Changing a nanobody against a halobacterial winged helix-turn-helix protein

The target was a winged helix-turn-helix DNA-binding protein from Halobacteria.

Target sequence: MDQTTTIKTSRISIELRDVDEEILWLLLEGRCTPRYLAGEIGVVQQYISQRLSRLVENDVVTKVDRGLYELPDEYRQEVTADE

Starting nanobody, numbered sequentially along the chain: QVQLQESGGGLVQPGGSLRLSCAASGSISSRNPRGWYRQTPGNQRELVATITSSGRARYADSLKGRFTISRENAENTVYLQMNSLKPEDTAIYYCKYLEFRGNIILPLYWGQGTQVTVSS

Modelled complex:
């Protein structure tokens, strides 16, 4: 099986905003809805939905169903400090 | 290879303070966003605080006002200042980072953790 701990794509070209970073931190804990993210981050839901669309376009986030988002599994693997 | 080194834990009395450090080495950008998590016995890891690449901090609601996350870019180090410590803050504290330059490589790395024990 291929080592998938580091993933690069030519399609990742966006500059992440602070809200994007906060979204990614919350998605590390599990699947999230835009409503949940908006409440936790403290911004309007429409803005969260806009940022999620950009993250999905760039393959940073996966839309698993209407209104449900997650990080791809390869982005959530853990590695210890010493190999 | 990405390396994070947590330090600054220890034994303190209730009401005491500790400052945890998360030093990054290797190819990690000094501006990478980082976060602190903690794990108490019998519980899942919980998010404590995060700091964005621009320095914007966010905290778990229950910890607001007692903990402060900050960044020192010259030393590629993120700190967690913990004040007014309580026995329920006893946990192993872990640092995690997000990679975001060019191609996004999300954090796959936890450090070994640093033990914080608050007891009389």
């Amino acid at each position: 099986m291929d080592q998938t701990t580091t993933i690069k794509t030519s399609r990742i070209s966006i500059e992440l905003r602070d809200v994007d970073e906060e979204i990614l931190w919350l998605l590390l804990e599990g699947r999230c809805t835009p409503r949940y993210l908006a409440g936790e981050i403290g911004v309007v839901q429409q803005y969260i939905s806009q940022r999620l669309s950009r993250l999905v376009e760039n393959d940073v986030v996966t839309k698993v169903d209407r209104g449900l988002y997650e990080l791809p599994d390869e982005y959530r693997q853990e590695v210890t400090a010493d190999e | 290879q990405v390396q994070l080194q947590e330090s600054g834990g220890g034994l303190v009395q209730p009401g005491g303070s500790l400052r945890l450090s998360c030093a990054a080495s290797g190819s990690i950008s000094s501006r990478n966003p980082r976060g602190w998590y903690r794990q108490t016995p019998g519980n899942q890891r919980e998010l404590v605080a995060t700091i964005t690449s621009s320095g914007r901090a966010r905290y778990a609601d229950s910890l607001k006002g007692r903990f402060t996350i900050s960044r020192e870019n010259a030393e590629n180090t993120v700190y967690l200042q913990m004040n007014s410590l309580k026995p329920e803050d006893t946990a192993i504290y872990y640092c995690k980072y997000l990679e975001f330059r060019g191609n996004i490589i999300l954090p796959l790395y936890w450090g070994q953790g640093t033990q914080v024990t608050v007891s009389s």

All structures and effects on binding described here were predicted by computer, and none was measured in a laboratory.

The first mutant changed binder Arg34 to Tyr in CDR1, where the arginine only grazed target Trp25. The modelled interaction got stronger, and this became the running best. The tyrosine had just as little contact, but the nanobody shifted, bringing its Arg31 against target Leu16 and Arg17. The benefit was therefore probably indirect.

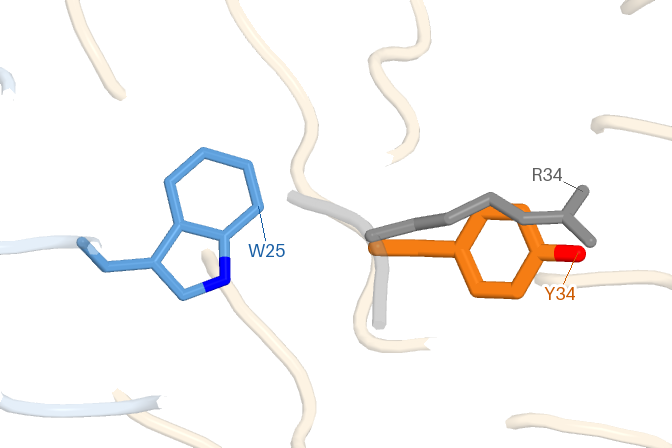
Binder Arg34 to Tyr beside target Trp25, with the old side chain gray, the new one orange and the target blue. Throughout, dashed lines are the polar contacts of just the one model drawn; the description keeps to bonds found in a majority of the models.

In CDR3, binder Asn103, which brushed target Ile12, was changed to Leu. Computed binding stayed about level, and the change was not kept. The leucine rested against target Arg11, a contact that apparently added little.

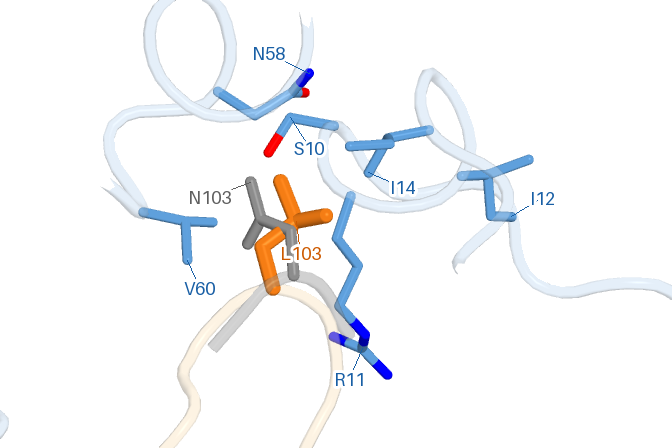
Binder Asn103 to Leu, with target Ser10, Arg11 and Ile12.

Binder Ser53 to Leu altered a CDR2 residue that hydrogen-bonded to target Glu21 through both backbone and side chain. Computed binding went down. Leucine kept the backbone bond and lay against the glutamate, while binder Arg31 lost its hold on target Leu16 and Arg17. A small hydroxyl group probably suited this acidic spot better than a bulky hydrocarbon.

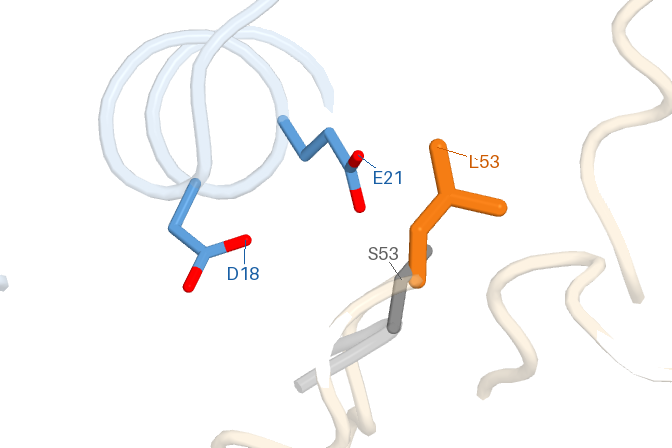
Binder Ser53 to Leu, with target Asp18 and Glu21.

The next mutant combined Phe100 to Met and Leu108 to His in the binder's CDR3. The phenylalanine had touched target Leu16 and Leu24, and the leucine target Val79. The pair was computed to be roughly neutral and was set aside. Methionine touched target Leu16 and Glu21, while histidine lay along target Arg76 through Val79, forming hydrogen bonds to their backbone. Either those bonds added little or the two changes offset each other.

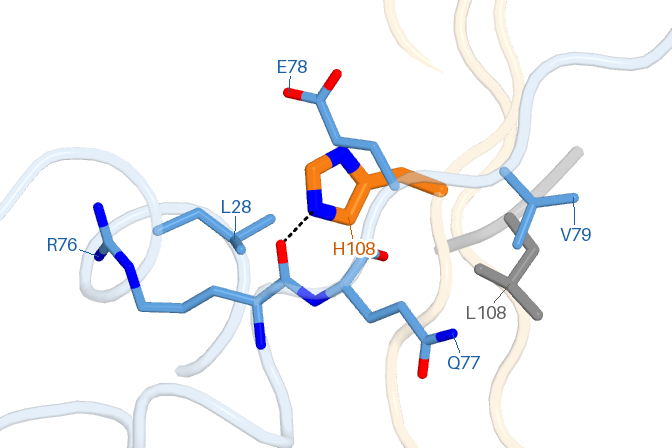
Binder Leu108 to His, with target Leu28 and Arg76 through Val79.

Binder Arg58 to Asn, in CDR2, was then paired with Leu108 to Tyr. The arginine had formed salt bridges with target Glu22 and Glu40, and the leucine had touched target Val79. Computed binding went up, and both changes joined Tyr34 in the running best. Asparagine hydrogen-bonded to target Glu22. The new tyrosine lay against target Leu28 and Arg76 through Glu78, pairing its backbone with target Gln77 and Val79, and binder Leu106 gained a backbone bond to target Tyr75. This strand-like pairing may have anchored CDR3, although neither change could be credited alone.

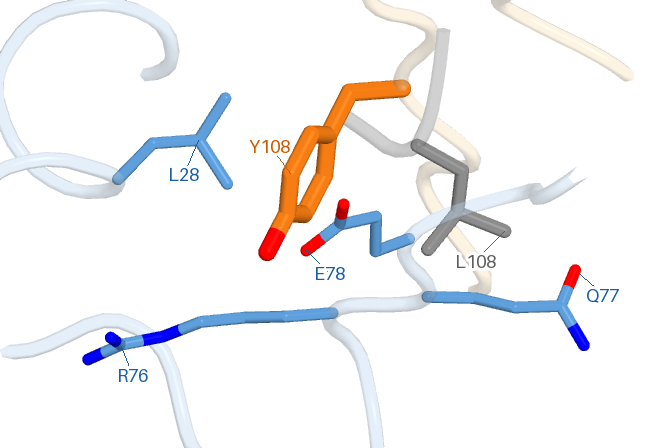
Binder Leu108 to Tyr near target Leu28 and Arg76 through Glu78, with the old binder laid onto the new pose.

Another mutant carried binder Phe100 to Asn and Leu106 to Phe. Phe100 had contacted target Leu16, Glu21 and Leu24, and Leu106 had sat against target Leu24 and Leu71. The modelled interaction got much weaker, and no reliable binding position emerged. Lost hydrophobic contact at 100 or crowding at 106 could each have been responsible.

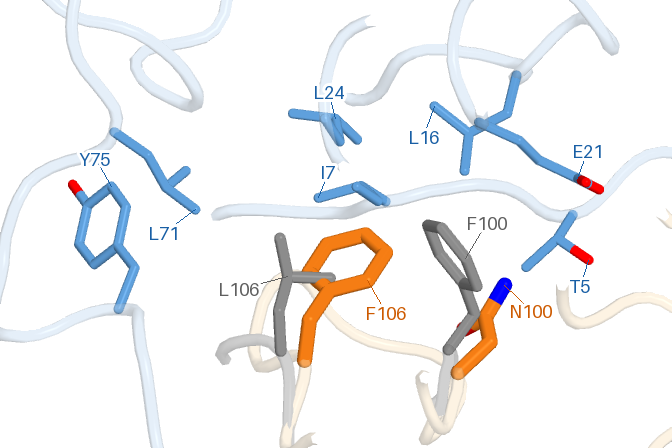
Binder Phe100 to Asn and Leu106 to Phe, laid onto the earlier pose near target Leu16, Leu24 and Leu71.

Binder Leu98, a CDR3 residue touching target Trp25 and Leu28, was changed to Tyr. This was computed to be highly unfavorable. The nanobody could no longer be placed with confidence, perhaps because the large ring did not fit the space that leucine had filled.

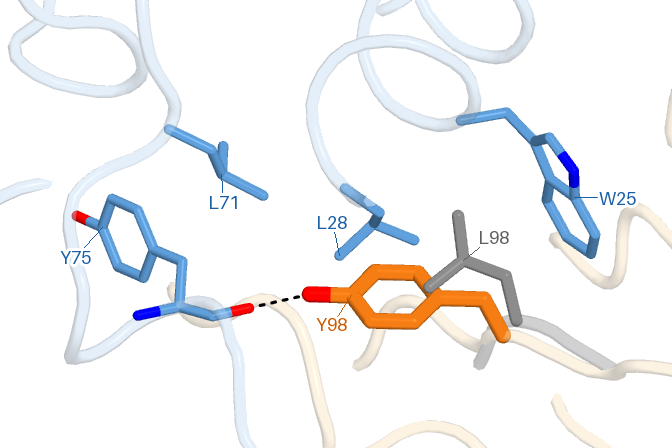
Binder Leu98 to Tyr, with target Trp25, Leu28, Leu71 and Tyr75.

Binder Arg31 to Asp replaced a residue that formed salt bridges with target Asp18 and Glu21 and hydrogen-bonded to the backbone of target Leu16. Computed binding fell. The aspartate scarcely reached Glu21, and its negative charge was probably repelled by this acidic patch.

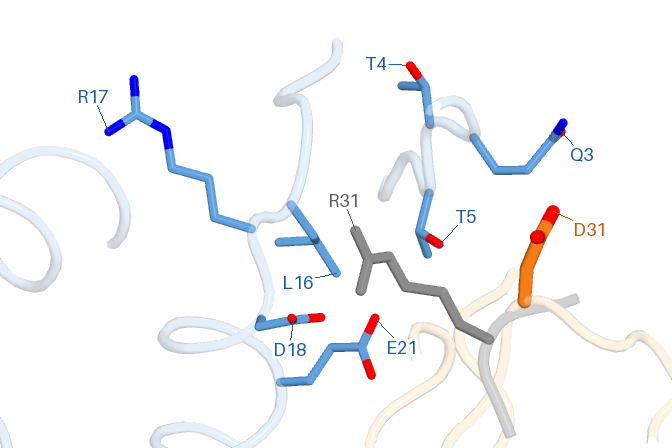
Binder Arg31 to Asp, with target Leu16, Arg17, Asp18 and Glu21.

Next, binder Asn58, hydrogen-bonded to target Glu22, was changed to Thr. The modelled interaction became far weaker than that of the running best. Threonine kept the bond, but the distant binder Leu106 lost its contact with target Leu71 and its backbone bonds to target Tyr75 and Gln77. The local contacts did not explain so large an effect.

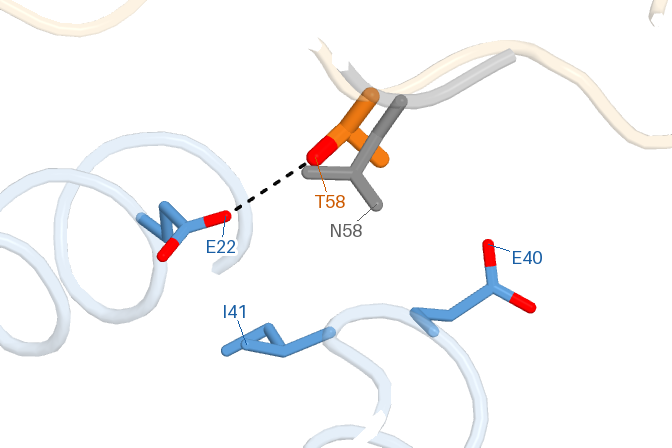
Binder Asn58 to Thr, with target Glu22, Glu40 and Ile41.

Binder Pro33 to Tyr and Ser53 to Tyr were made together. The CDR1 proline had rested on target Glu21 and Trp25, and the serine had hydrogen-bonded to the same glutamate. Computed binding went down sharply. Tyr33 kept the proline's partners and hydrogen-bonded to target Glu21, but Tyr53 found no lasting contact, and binder Arg31 let go of target Leu16. Two large rings may have been too much for this region.

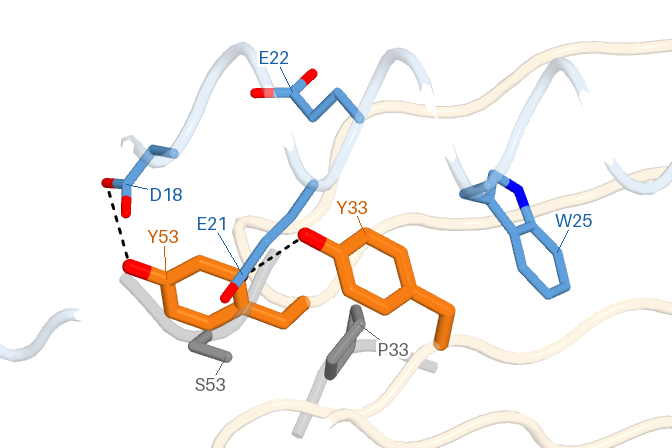
Binder Pro33 to Tyr and Ser53 to Tyr, with target Asp18, Glu21, Glu22 and Trp25.

Binder Arg31, with its salt bridges to target Asp18 and Glu21, was then changed to Tyr. The modelled interaction was about as strong as before, and the running best kept arginine. Tyrosine only skimmed target Thr5 and Glu21. The salt bridges thus seemed dispensable, suggesting that aspartate had suffered mainly from its own charge.

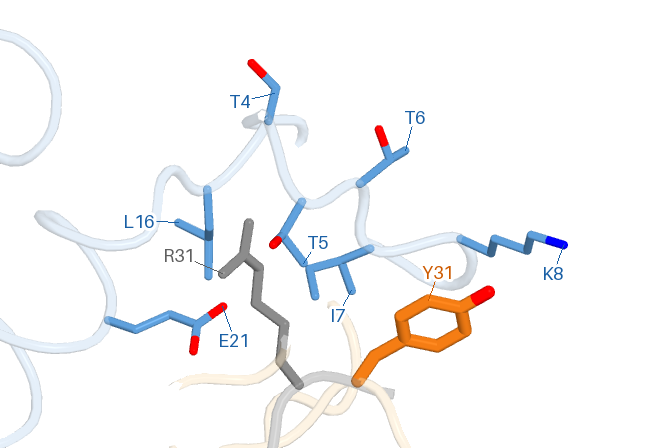
Binder Arg31 to Tyr, with target Thr5, Leu16 and Glu21.

Binder Leu106 to Met and Tyr108 to Asp altered the residues that paired with the backbone of target Tyr75, Gln77 and Val79 and covered target Leu24, Leu28 and Leu71. The combination was computed to be unfavorable. The nanobody shifted, leaving methionine without a stable partner and aspartate touching only target Gln77. Their backbone pairing was gone, which suggested that it depended on the fit of one or both side chains.

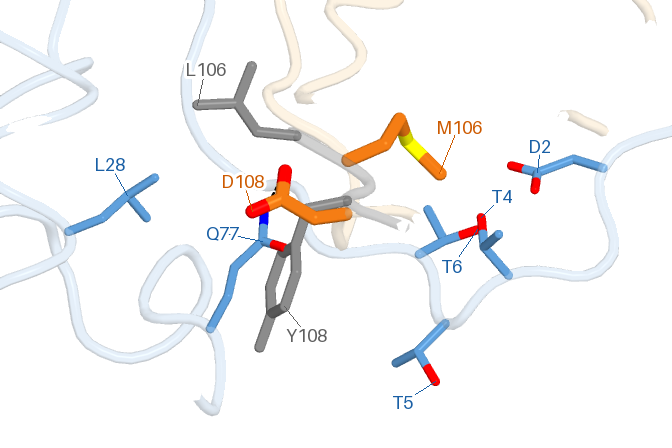
Binder Leu106 to Met and Tyr108 to Asp near target Leu28 and Gln77, with the old binder laid onto the new pose.

Binder Phe100 to Tyr added a hydroxyl to the ring lying against target Leu16, Glu21 and Leu24. Computed binding dropped steeply. The ring kept those neighbors, although binder Leu106 lost its backbone bond to target Gln77. Burying a polar group may have been costly, but the contacts alone did not account for the size of the drop.

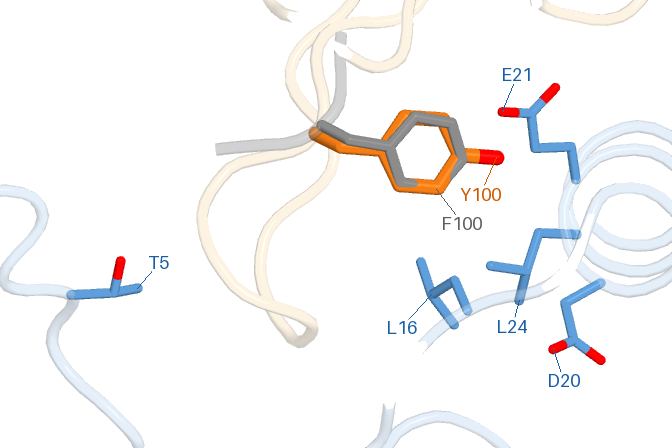
Binder Phe100 to Tyr, with target Leu16, Asp20, Glu21 and Leu24.

The following mutant joined binder Arg31 to Tyr with Ser53 to Lys, replacing two partners of target Glu21. The modelled interaction got much weaker. Lysine formed a salt bridge with that glutamate, yet tyrosine made no consistent contact, and binder Leu106 lost its contacts with target Leu24 and Tyr75. Since Tyr31 alone had been neutral, the long lysine was the likely cause, by itself or in combination.

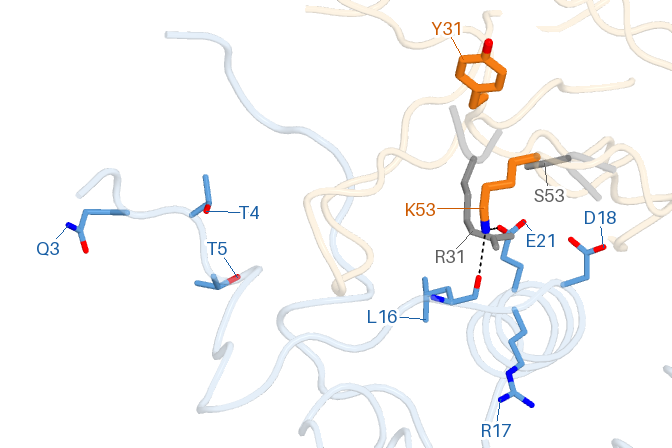
Binder Arg31 to Tyr and Ser53 to Lys, with target Leu16, Asp18 and Glu21.

Binder Pro33, resting on target Glu21 and Trp25, was changed to Met. This was computed to be favorable and entered the running best. Methionine kept both contacts and also reached target Glu22. Binder Tyr37 settled back against target Trp25 and binder Thr52 regained target Asp18, although binder Arg31 lost its salt bridge to that aspartate. The flexible side chain probably filled the space along the target helix more fully.

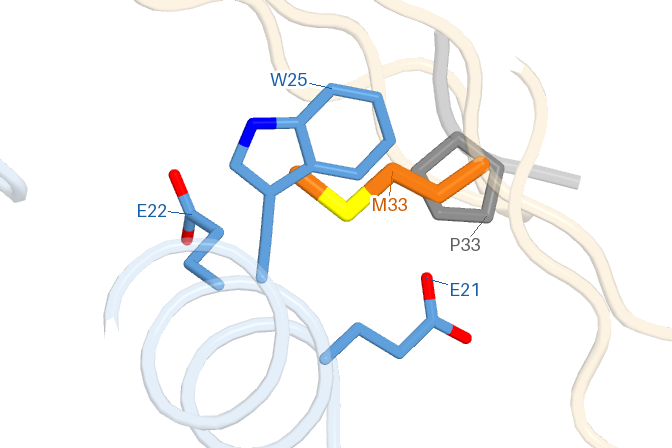
Binder Pro33 to Met, with target Glu21, Glu22 and Trp25.

Binder Leu106 to Lys replaced the side chain seated against target Leu24 and Leu71. Computed binding went far down. Lysine held no steady contact, and the position's backbone bonds to target Tyr75 and Gln77 disappeared. A charged group was presumably a poor match for this hydrophobic patch.

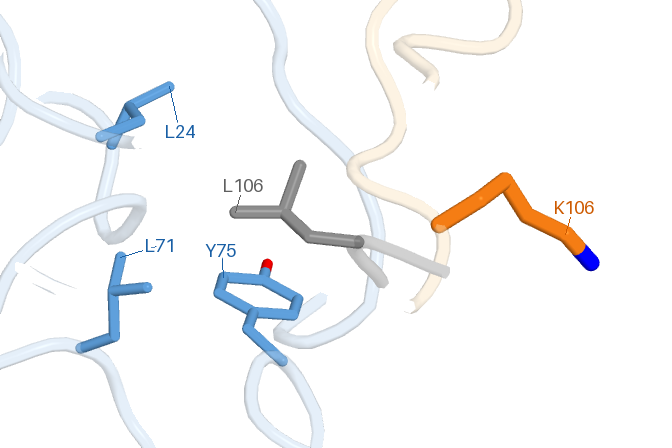
Binder Leu106 to Lys, with target Leu24, Leu71 and Tyr75.

The best design overall carried Pro33 to Met, Arg34 to Tyr, Arg58 to Asn and Leu108 to Tyr. Its interface was predicted with confidence, and its computed binding was far stronger than that of the starting nanobody.

Final sequence: QVQLQESGGGLVQPGGSLRLSCAASGSISSRNMYGWYRQTPGNQRELVATITSSGRANYADSLKGRFTISRENAENTVYLQMNSLKPEDTAIYYCKYLEFRGNIILPYYWGQGTQVTVSS

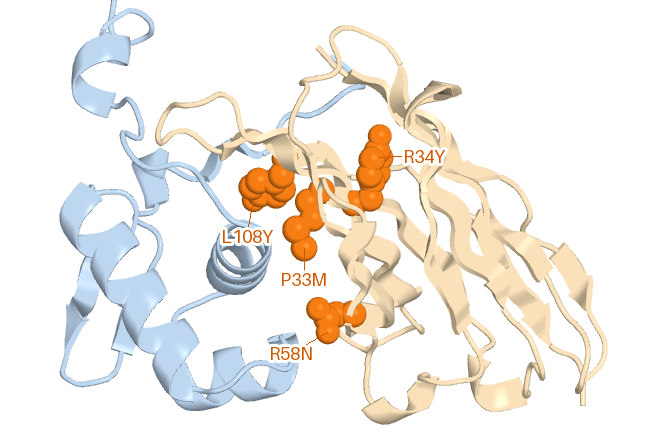
The final complex, with the target pale blue, the binder pale orange and the changed side chains as orange spheres.

Against this target, the predictions favored a CDR3 that paired with the target backbone from Tyr75 to Val79 while covering the nearby leucines. That meant fitted hydrophobic side chains at binder Leu98, Phe100 and Leu106, accompanied by the aromatic Tyr108. Along the target helix bearing Asp18, Glu21, Glu22 and Trp25, they favored a binder with flexible Met33, small polar Ser53 and hydrogen-bonding Asn58, with Tyr34 apparently helping indirectly. Binder positions 31 and 103 were more tolerant.

The predictions disfavored a negative charge at binder position 31, larger side chains at 53, threonine at 58, tyrosine at 98 or 100, and lysine at 106. Several of the largest computed losses came with weakened backbone pairing at binder position 106, even when the change lay in another loop, so they favored keeping that pairing intact.